Mutations in a nanobody directed at a carrier domain-containing protein

The target was a carrier domain-containing protein from Amycolatopsis pithecellobii.

Target sequence, possibly a single domain of the protein: MVNQTKQISEADAIRSWLRQQISQHTDRSLDLLENDVPLSSYGMDSISAISLAVEIEERYGLELDTDTLWEYRTIDRLVQLLTTLTPA

Starting nanobody, numbered sequentially along the chain: QVQLVESGGGLVQAGGSLRLSCAASGNIGKYYVMGWYRQTPGSQRELVATIARQGGRFAGNTNYVDSVKGRFTISGDNAKNTVYLQMSSLKPEDTAVYYCNLKLPSYETVEVYDYWGQGTQVTVSS

Co-folded model of the target and the binder:
């Protein structure tokens, strides 16, 4: 119970942070970002993808290359990756 | 498919040491978590230690249950998908079946796949 509650809370915090960064990189309001839509659909270019990967590494300590970012391509999948690999 | 092969268990006197190995095979990718859990009869499996693999390297992102901190060390071989649990200052309370685990985030869904080894018995005698 406690671990599940903590993981849900951590997942929500990661999701909120990712949405803020993507909103800034794509110049889209938060309410236009869908968690299950590929980032490329929002016009995210290679420079922005590199910047996002750097931001993720700085905040969460996850070393992420841009090829992996495109493979995990949606907010929900990135949240899953971060919650799995960055233990509390 | 991912397969996990454990080795290194056995019988040891209290105060002694053992080193467990777990080799993972298959096309696993660059991002996953490996670790060790243990179980005694009548109880649920207990986390012992985990280590994350990021970008093809086992990083220093380790986690331990409090009862083994300072006595057990998890490490990984960056050239292989292999992790080790060095167990020192063993106590009778460490007696259990030790299971290797691999957690793999899916590229295709929001699921995390769990893979388990068959388990290796560690017995610590007085």
């Amino acid at each position: 119970m406690v671990n599940q509650t903590k993981q849900i809370s951590e997942a929500d915090a990661i999701r909120s942070w990712l949405r803020q960064q993507i909103s800034q990189h794509t110049d889209r309001s938060l309410d236009l970002l869908e968690n299950d839509v590929p980032l490329s659909s929002y016009g995210m270019d290679s420079i922005s993808a590199i910047s996002l990967a750097v931001e993720i590494e700085e905040r969460y300590g996850l070393e992420l290359d841009t090829d992996t970012l495109w493979e995990y391509r949606t907010i929900d999948r990135l949240v899953q990756l971060l919650t799995t690999l960055t233990p509390a | 498919q991912v397969q996990l092969v454990e080795s290194g268990g056995g019988l040891v006197q209290a105060g002694g040491s053992l080193r467990l190995s777990c080799a993972a095979s298959g096309n696993i990718g660059k991002y996953y978590v490996m670790g060790w859990y243990r179980q005694t009869p009548g109880s649920q499996r207990e986390l012992v230690a985990t280590i994350a693999r990021q970008g093809g390297r086992f990083a220093g992102n380790t986690n331990y249950v409090d009862s083994v901190k300072g006595r057990f060390t998890i490490s990984g071989d960056n050239a292989k998908n292999t992790v080790y649990l060095q167990m020192s200052s063993l106590k009778p309370e460490d007696t259990a079946v030790y299971y290797c685990n691999l957690k793999l985030p899916s590229y295709e869904t929001v699921e995390v796949y769990d893979y388990w080894g068959q388990g290796t018995q560690v017995t610590v005698s007085s």

All structures and effects on binding described here came from calculation rather than experiment.

The first variant, Q54R+T109S+V110P, came out about level with the starting nanobody in the prediction. In CDR2, Gln54 had rested on target Leu62 and hydrogen-bonded to the Glu63 backbone; arginine engaged both and also reached target Tyr60 and Leu85. In CDR3, Ser109 stayed peripheral, while Pro110 traded contact with target Asp76 for a backbone hydrogen bond to Gln80. Gains and losses elsewhere may also have balanced, and the starting design remained the parent sequence.

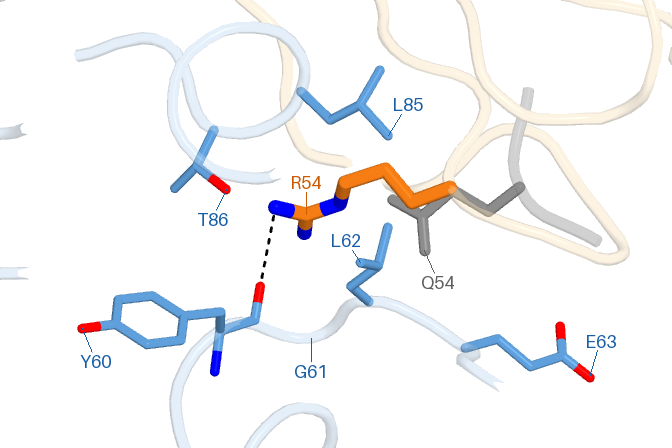
Q54R, with the old side chain in gray, the new one in orange, and target residues including Tyr60, Leu62, Glu63 and Leu85 in blue. Each close-up shows one of several predicted models, with close polar atoms joined by dashes; the description keeps to bonds found in a majority of the models.

K30L+V112G was predicted to diminish binding. Binder Lys30 had formed a salt bridge with target Asp65, and binder Val112 had lain against target Gln80. Leucine has no charge and glycine no side chain, so either loss could have mattered, but the variant could not be placed reliably on the target.

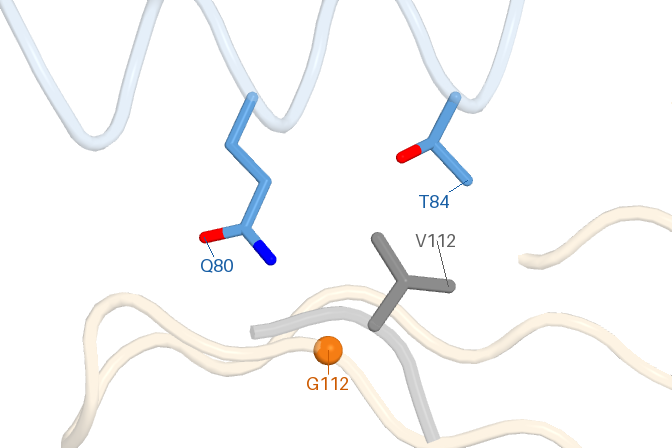
V112G beside target Gln80 and Thr84.

The calculation disfavored V33F+P105S+E108Y. In the parent sequence, Val33 and Pro105 shared the target surface at Thr84 and Leu85, with the proline also covering Leu81, while the backbone of binder Glu108 bonded to target Arg77. No dependable binding arrangement emerged. Crowding by phenylalanine and the loss of nonpolar surface with serine were both plausible causes.

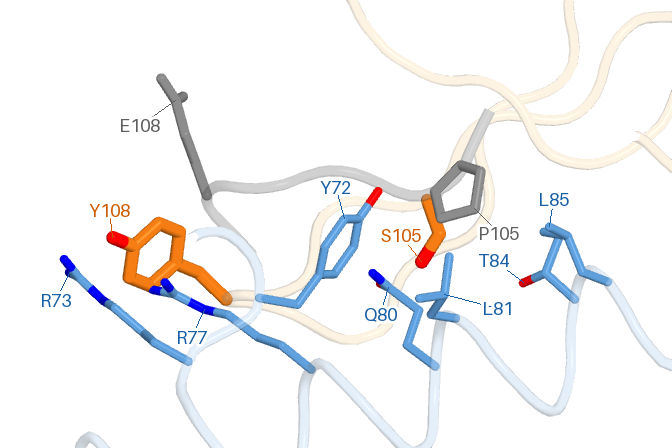
P105S and E108Y laid onto the earlier design's pose, near target Tyr72, Arg77, Leu81 and Leu85.

Y107P came out ahead in the prediction and became the parent sequence. Like the tyrosine before it, this CDR3 proline lay against target Glu71 and Tyr72 and made a backbone hydrogen bond to Arg77. The contacts at this position therefore did not explain the gain, although a compact side chain may have been easier to accommodate.

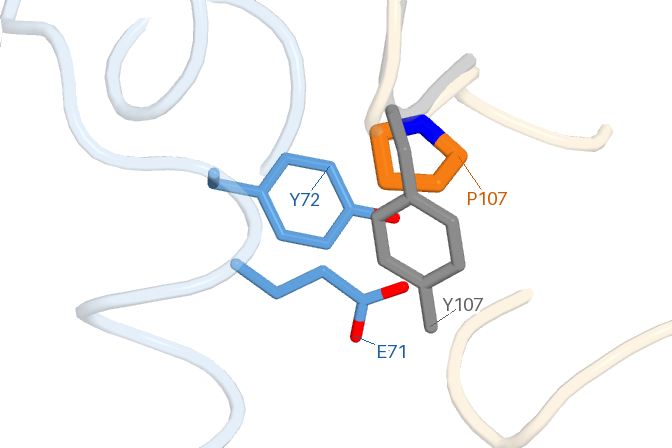
Y107P next to target Glu71 and Tyr72.

With K103H, the nanobody fell behind its new parent sequence in the prediction. Lys103 of CDR3 had only grazed target Thr84, yet the histidine variant had no well-defined position on the target. So marginal a contact offered little explanation, and an effect on the shape of the loop was possible.

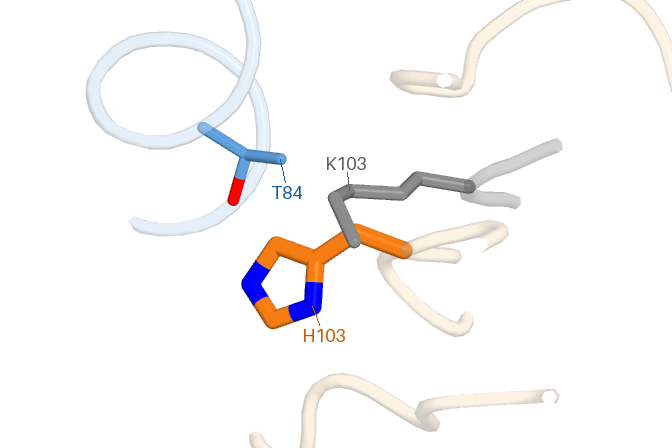
K103H near target Thr84.

P105G was strongly disfavored by the calculation. Binder Pro105 had nestled against Leu81, Thr84 and Leu85 on a target helix while its backbone bonded to target Tyr72. With glycine, no convincing complex was obtained. The mutation removed a nonpolar ring and freed a constrained backbone, so it probably cost both surface fit and loop organization.

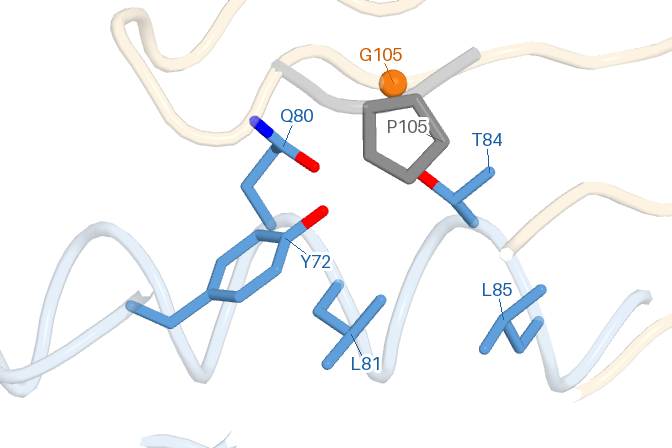
P105G among target Tyr72, Gln80, Leu81, Thr84 and Leu85.

The variant Y31F+T50F+K103T came out behind in the prediction. Tyr31 of CDR1 had contacted target Leu62, Leu64, Thr68, Leu81 and Leu85 and hydrogen-bonded to the Glu63 backbone, whereas binder Thr50 and Lys103 had made little or no contact. Phenylalanine kept the ring without the hydroxyl, but with three mutations and an uncertain complex, that loss could not be singled out.

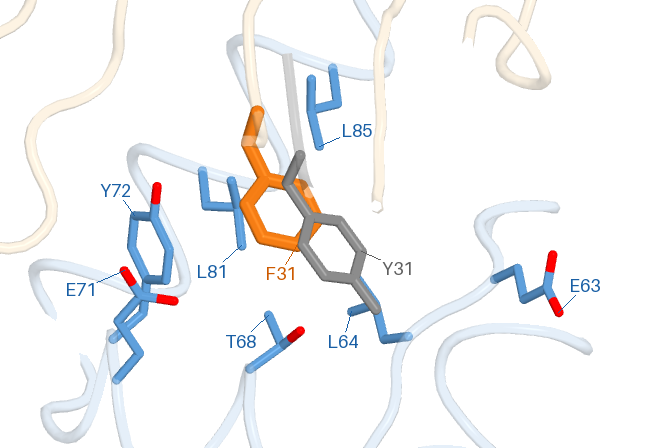
Y31F with target residues including Glu63, Leu64, Thr68, Leu81 and Leu85.

Binding was predicted to diminish with S106Y+V112W. Both mutations put large aromatic groups into CDR3, where Ser106 had just brushed target Tyr72 and Val112 had leaned on target Gln80. The added bulk may have been hard to fit, although no trustworthy model of the complex was available to show it.

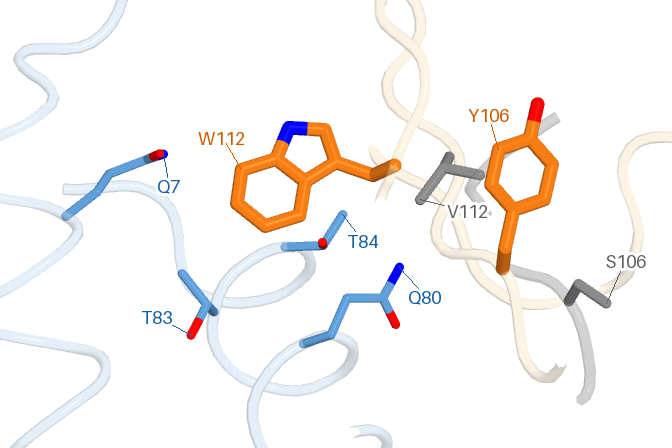
V112W and S106Y, shown with target Gln7, Gln80, Thr83 and Thr84.

P105Q+V110T was disfavored by the calculation, which left its placement unresolved. Glutamine replaced the proline that had covered target Leu81, Thr84 and Leu85. Threonine added a hydroxyl where binder Val110 had touched target Asp76 and bonded through its backbone to Gln80. The result agreed with a preference for Pro105, without isolating it.

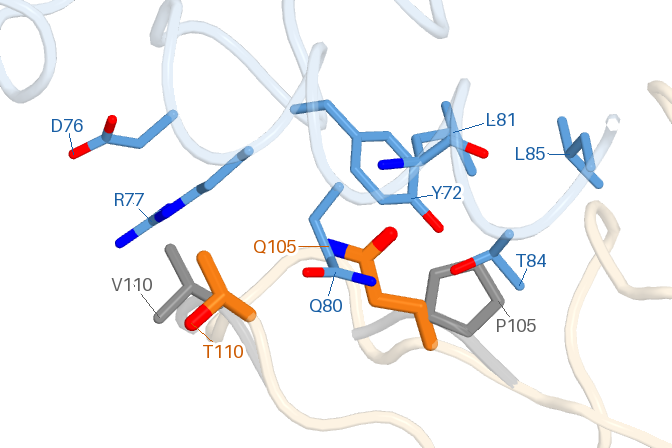
P105Q and V110T near target Tyr72, Asp76, Gln80, Leu81 and Leu85.

P107V left predicted binding essentially unchanged, and proline was retained. Valine preserved the contacts with target Glu71 and Tyr72 and the backbone hydrogen bond to Arg77. This suggested that the earlier gain at position 107 owed more to a small nonpolar side chain than to the particular rigidity of proline.

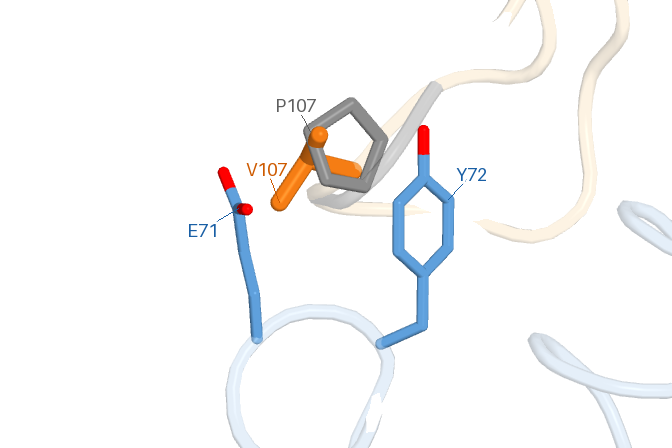
P107V beside target Glu71 and Tyr72.

Y31K+R57A+P105A came out far behind in the prediction, with no credible bound arrangement. It put a charge where binder Tyr31 had met several target leucines, removed the binder arginine that had formed a salt bridge with target Glu63, and took away the Pro105 ring. Each was a plausible liability, and their shares could not be separated.

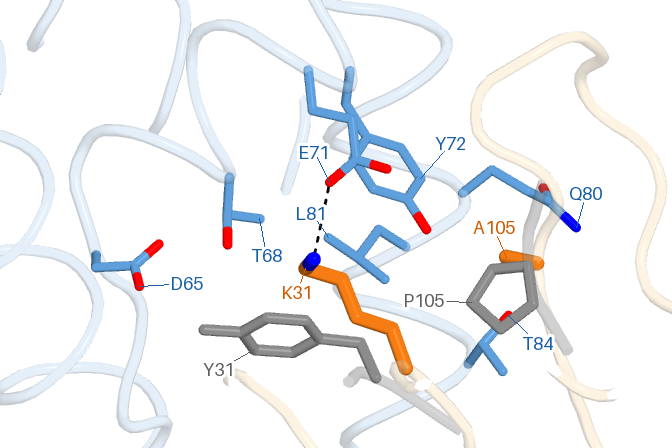
Y31K and P105A with target residues including Asp65, Thr68, Tyr72 and Leu81.

Q54S+L104I was predicted to boost binding greatly and was carried forward as the parent sequence. Ser54 kept the hydrogen bond to the target Glu63 backbone but gave up glutamine's contact with Leu62, while residue 104 of CDR3 had no persistent contact before or after. Binder Tyr31 shifted its contacts, leaving target Leu62 and Glu63 to touch Tyr72 and hydrogen-bond to Thr68. Binder Lys30 settled against target Asp65, and Pro105 lost touch with target Leu85. The gain may have come from this resettling of the loops, and neither mutation could be credited alone.

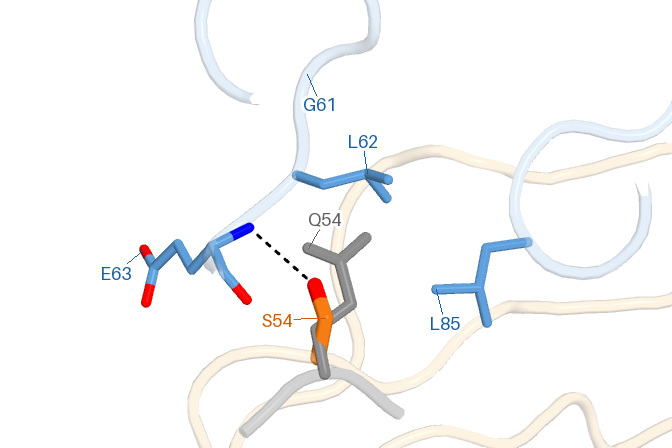
Q54S near target Gly61, Leu62, Glu63 and Leu85.

The calculation was roughly indifferent to G55V+E108D, so the parent sequence stood. Gly55 of CDR2 had made a main-chain hydrogen bond with target Glu63, whereas valine lay along Glu63, Leu64 and Asp65 of that loop. In CDR3, Asp108 lost the backbone bond to target Arg77, and Val110 left target Asp76. New packing in one loop may have offset the lost interactions.

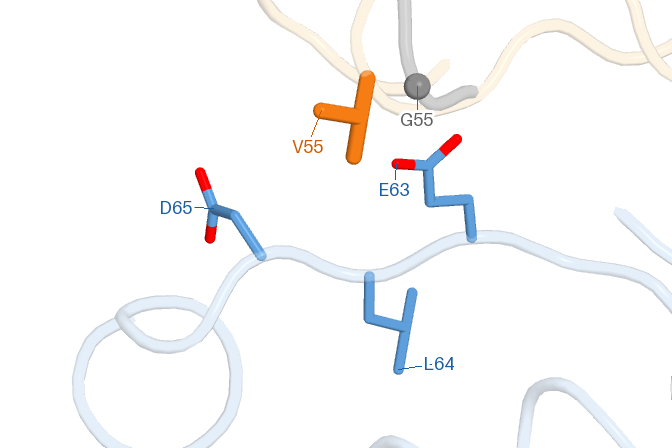
G55V alongside target Glu63, Leu64 and Asp65.

Y31I was predicted to diminish binding sharply. The tyrosine had spanned target Leu64, Thr68, Tyr72, Leu81 and Leu85, with hydrogen bonds to Thr68 and the Asp65 backbone. Isoleucine reached only Tyr72 and Leu85 and made neither bond, and neighboring binder Lys30 fitted less closely against Asp65. Hydrophobicity alone was apparently insufficient here, and the branched shape may have suited the site poorly.

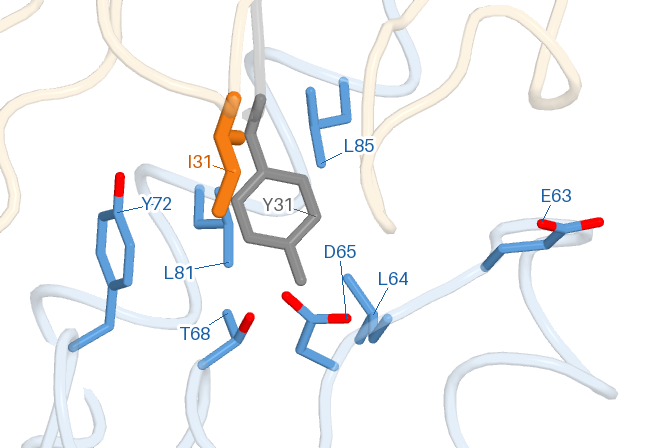
Y31I among target residues including Leu64, Asp65, Thr68, Tyr72 and Leu85.

The prediction placed Y31D+Y32W far behind the parent sequence. Of the tyrosine's target contacts, Asp31 kept only Leu81, and its carboxylate sat near that of target Glu71. Binder Trp32, like its predecessor, merely skimmed target Leu85. Despite some new contacts elsewhere, binder Lys30 lost its salt bridge to Asp65 and binder Gly55 its bond to Glu63. Charge repulsion was a likely contributor, though not an isolated one.

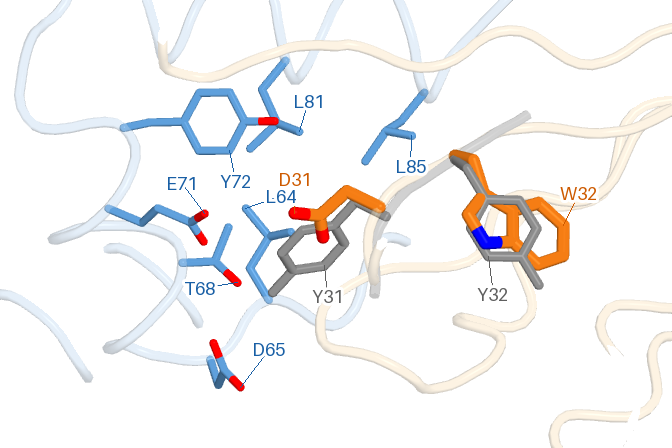
Y31D and Y32W with target residues including Asp65, Glu71, Leu81 and Leu85.

Y31N+V33I+G55V was favored by the calculation and became the parent sequence. Asn31 rested only on target Leu81, much as aspartate had, but carried no charge. Ile33 kept valine's contacts with target Thr84 and Leu85 and extended to Pro87, while Val55 again lined target Glu63, Leu64 and Asp65. Asn61 of the nanobody framework gained a hydrogen bond to the backbone of target Gly61, and binder Pro105 and Val110 picked up target Leu85 and Arg77, respectively. An aromatic residue at position 31 was thus dispensable in this setting, perhaps because wider contact elsewhere compensated, but no single mutation could be given the credit.

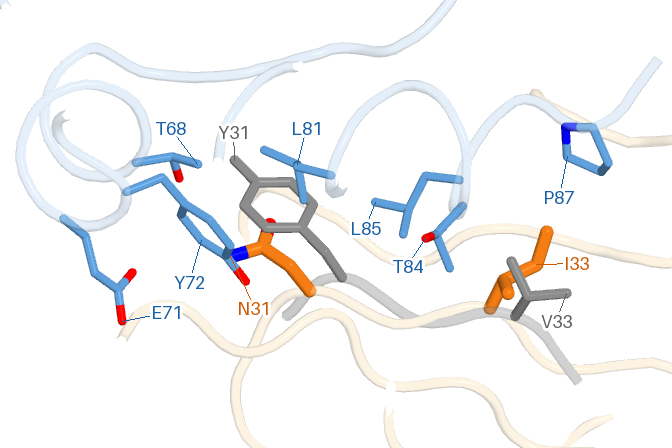
Y31N and V33I near target Leu81, Thr84, Leu85 and Pro87.

R53K made no appreciable difference to the prediction and was not kept. Arginine and lysine at this CDR2 position both lay at the fringe of target Leu85, consistent with a tolerated exchange of like charges. Binder Ser54 gained contact with target Leu62, while binder Asn61 lost a bond to the target Tyr60 backbone and Val110 drew away from target Arg77.

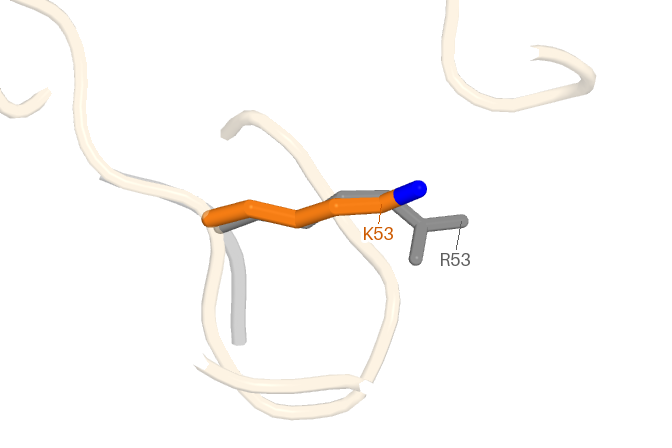
R53K, with no target residue close enough to be drawn.

The calculation heavily disfavored N31E+I33V. Glu31 made more contacts than asparagine had, hydrogen-bonding to target Thr68 and touching Leu85 as well as Leu81. However, binder Val33 and Pro105 both lost target Leu85, and binder Val55 and Val110 lost target Asp65 and Asp76, respectively. New contacts with target Leu62 and Pro87 did not compensate. A carboxylate beside leucines on an acidic target probably carried a cost, to which the shorter residue 33 may have added.

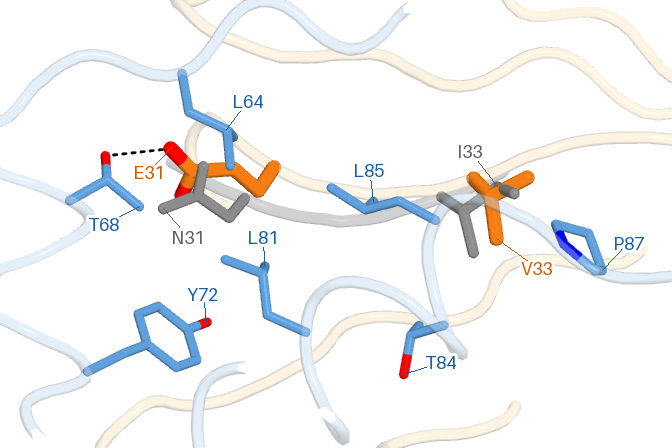
N31E and I33V with target residues including Thr68, Leu81, Leu85 and Pro87.

Y32F+T50S+P107R came out behind in the prediction. Binder residues 32 and 50 remained at the edge of the interface, near target Leu85 and Pro87. Arg107 kept the proline's contacts and added a salt bridge to target Glu71, but binder Asn31, Ile33 and Asn61 lost their interactions with target Leu81, Thr84 and Gly61, respectively. The exposed ion pair may have been worth less than the fit lost elsewhere.

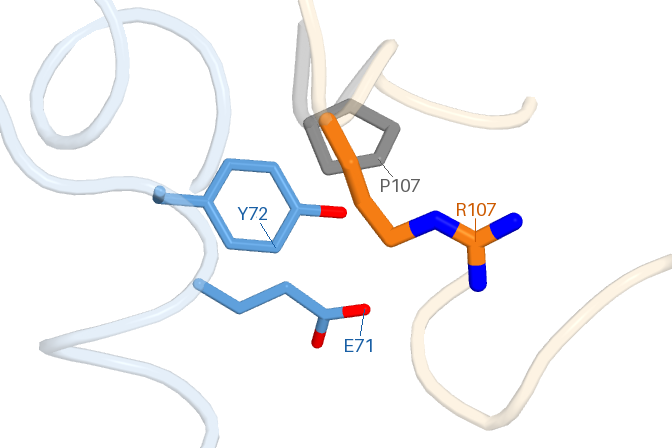
P107R beside target Glu71 and Tyr72.

The best design overall carried Y31N+V33I+Q54S+G55V+L104I+Y107P. It came out far ahead of the starting nanobody in the prediction, and its interface was modelled with confidence.

Its sequence was: QVQLVESGGGLVQAGGSLRLSCAASGNIGKNYIMGWYRQTPGSQRELVATIARSVGRFAGNTNYVDSVKGRFTISGDNAKNTVYLQMSSLKPEDTAVYYCNLKIPSPETVEVYDYWGQGTQVTVSS

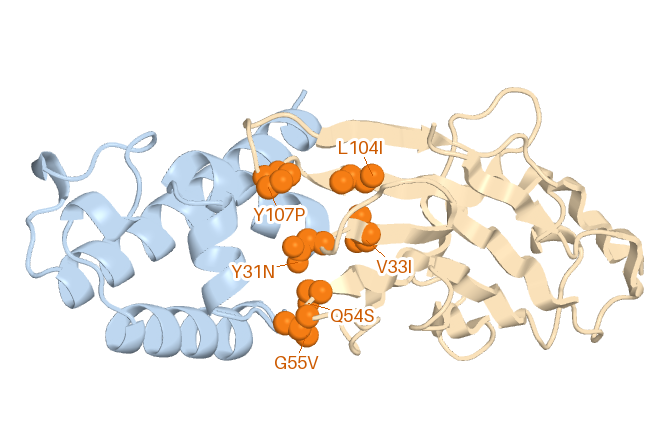
The whole final complex, with the target in pale blue, the binder in pale orange, and side chains that differ from the start as orange spheres.

Taken together, the predictions favored a binder that covered target Leu81, Thr84 and Leu85 with moderately sized nonpolar side chains. Binder Pro105 was central, since every variant that replaced it fell behind, and Ile33 extended the coverage to target Pro87. Further along CDR3, a compact proline or valine at 107 suited target Glu71 and Tyr72, Val110 and Val112 lay along the helix bearing Asp76, Arg77 and Gln80, and the binder backbone supplied the hydrogen bonds. Against the target loop from Gly61 to Asp65, the favored design used Ser54 and Asn61 to bond to the backbone, Val55 for packing and Arg57 to pair with Glu63, although these were not tested individually.

At binder position 31, the calculations favored uncharged side chains with a polar group: tyrosine, or asparagine in the company of Ile33 and Val55. They argued against isoleucine there and, on the evidence of combined mutations, against a charge of either sign. Variants with glycine or tryptophan at 112, or arginine at 107, were also disfavored, as were those in which a new hydrogen bond or salt bridge came with a poorer fit at several other points on the target.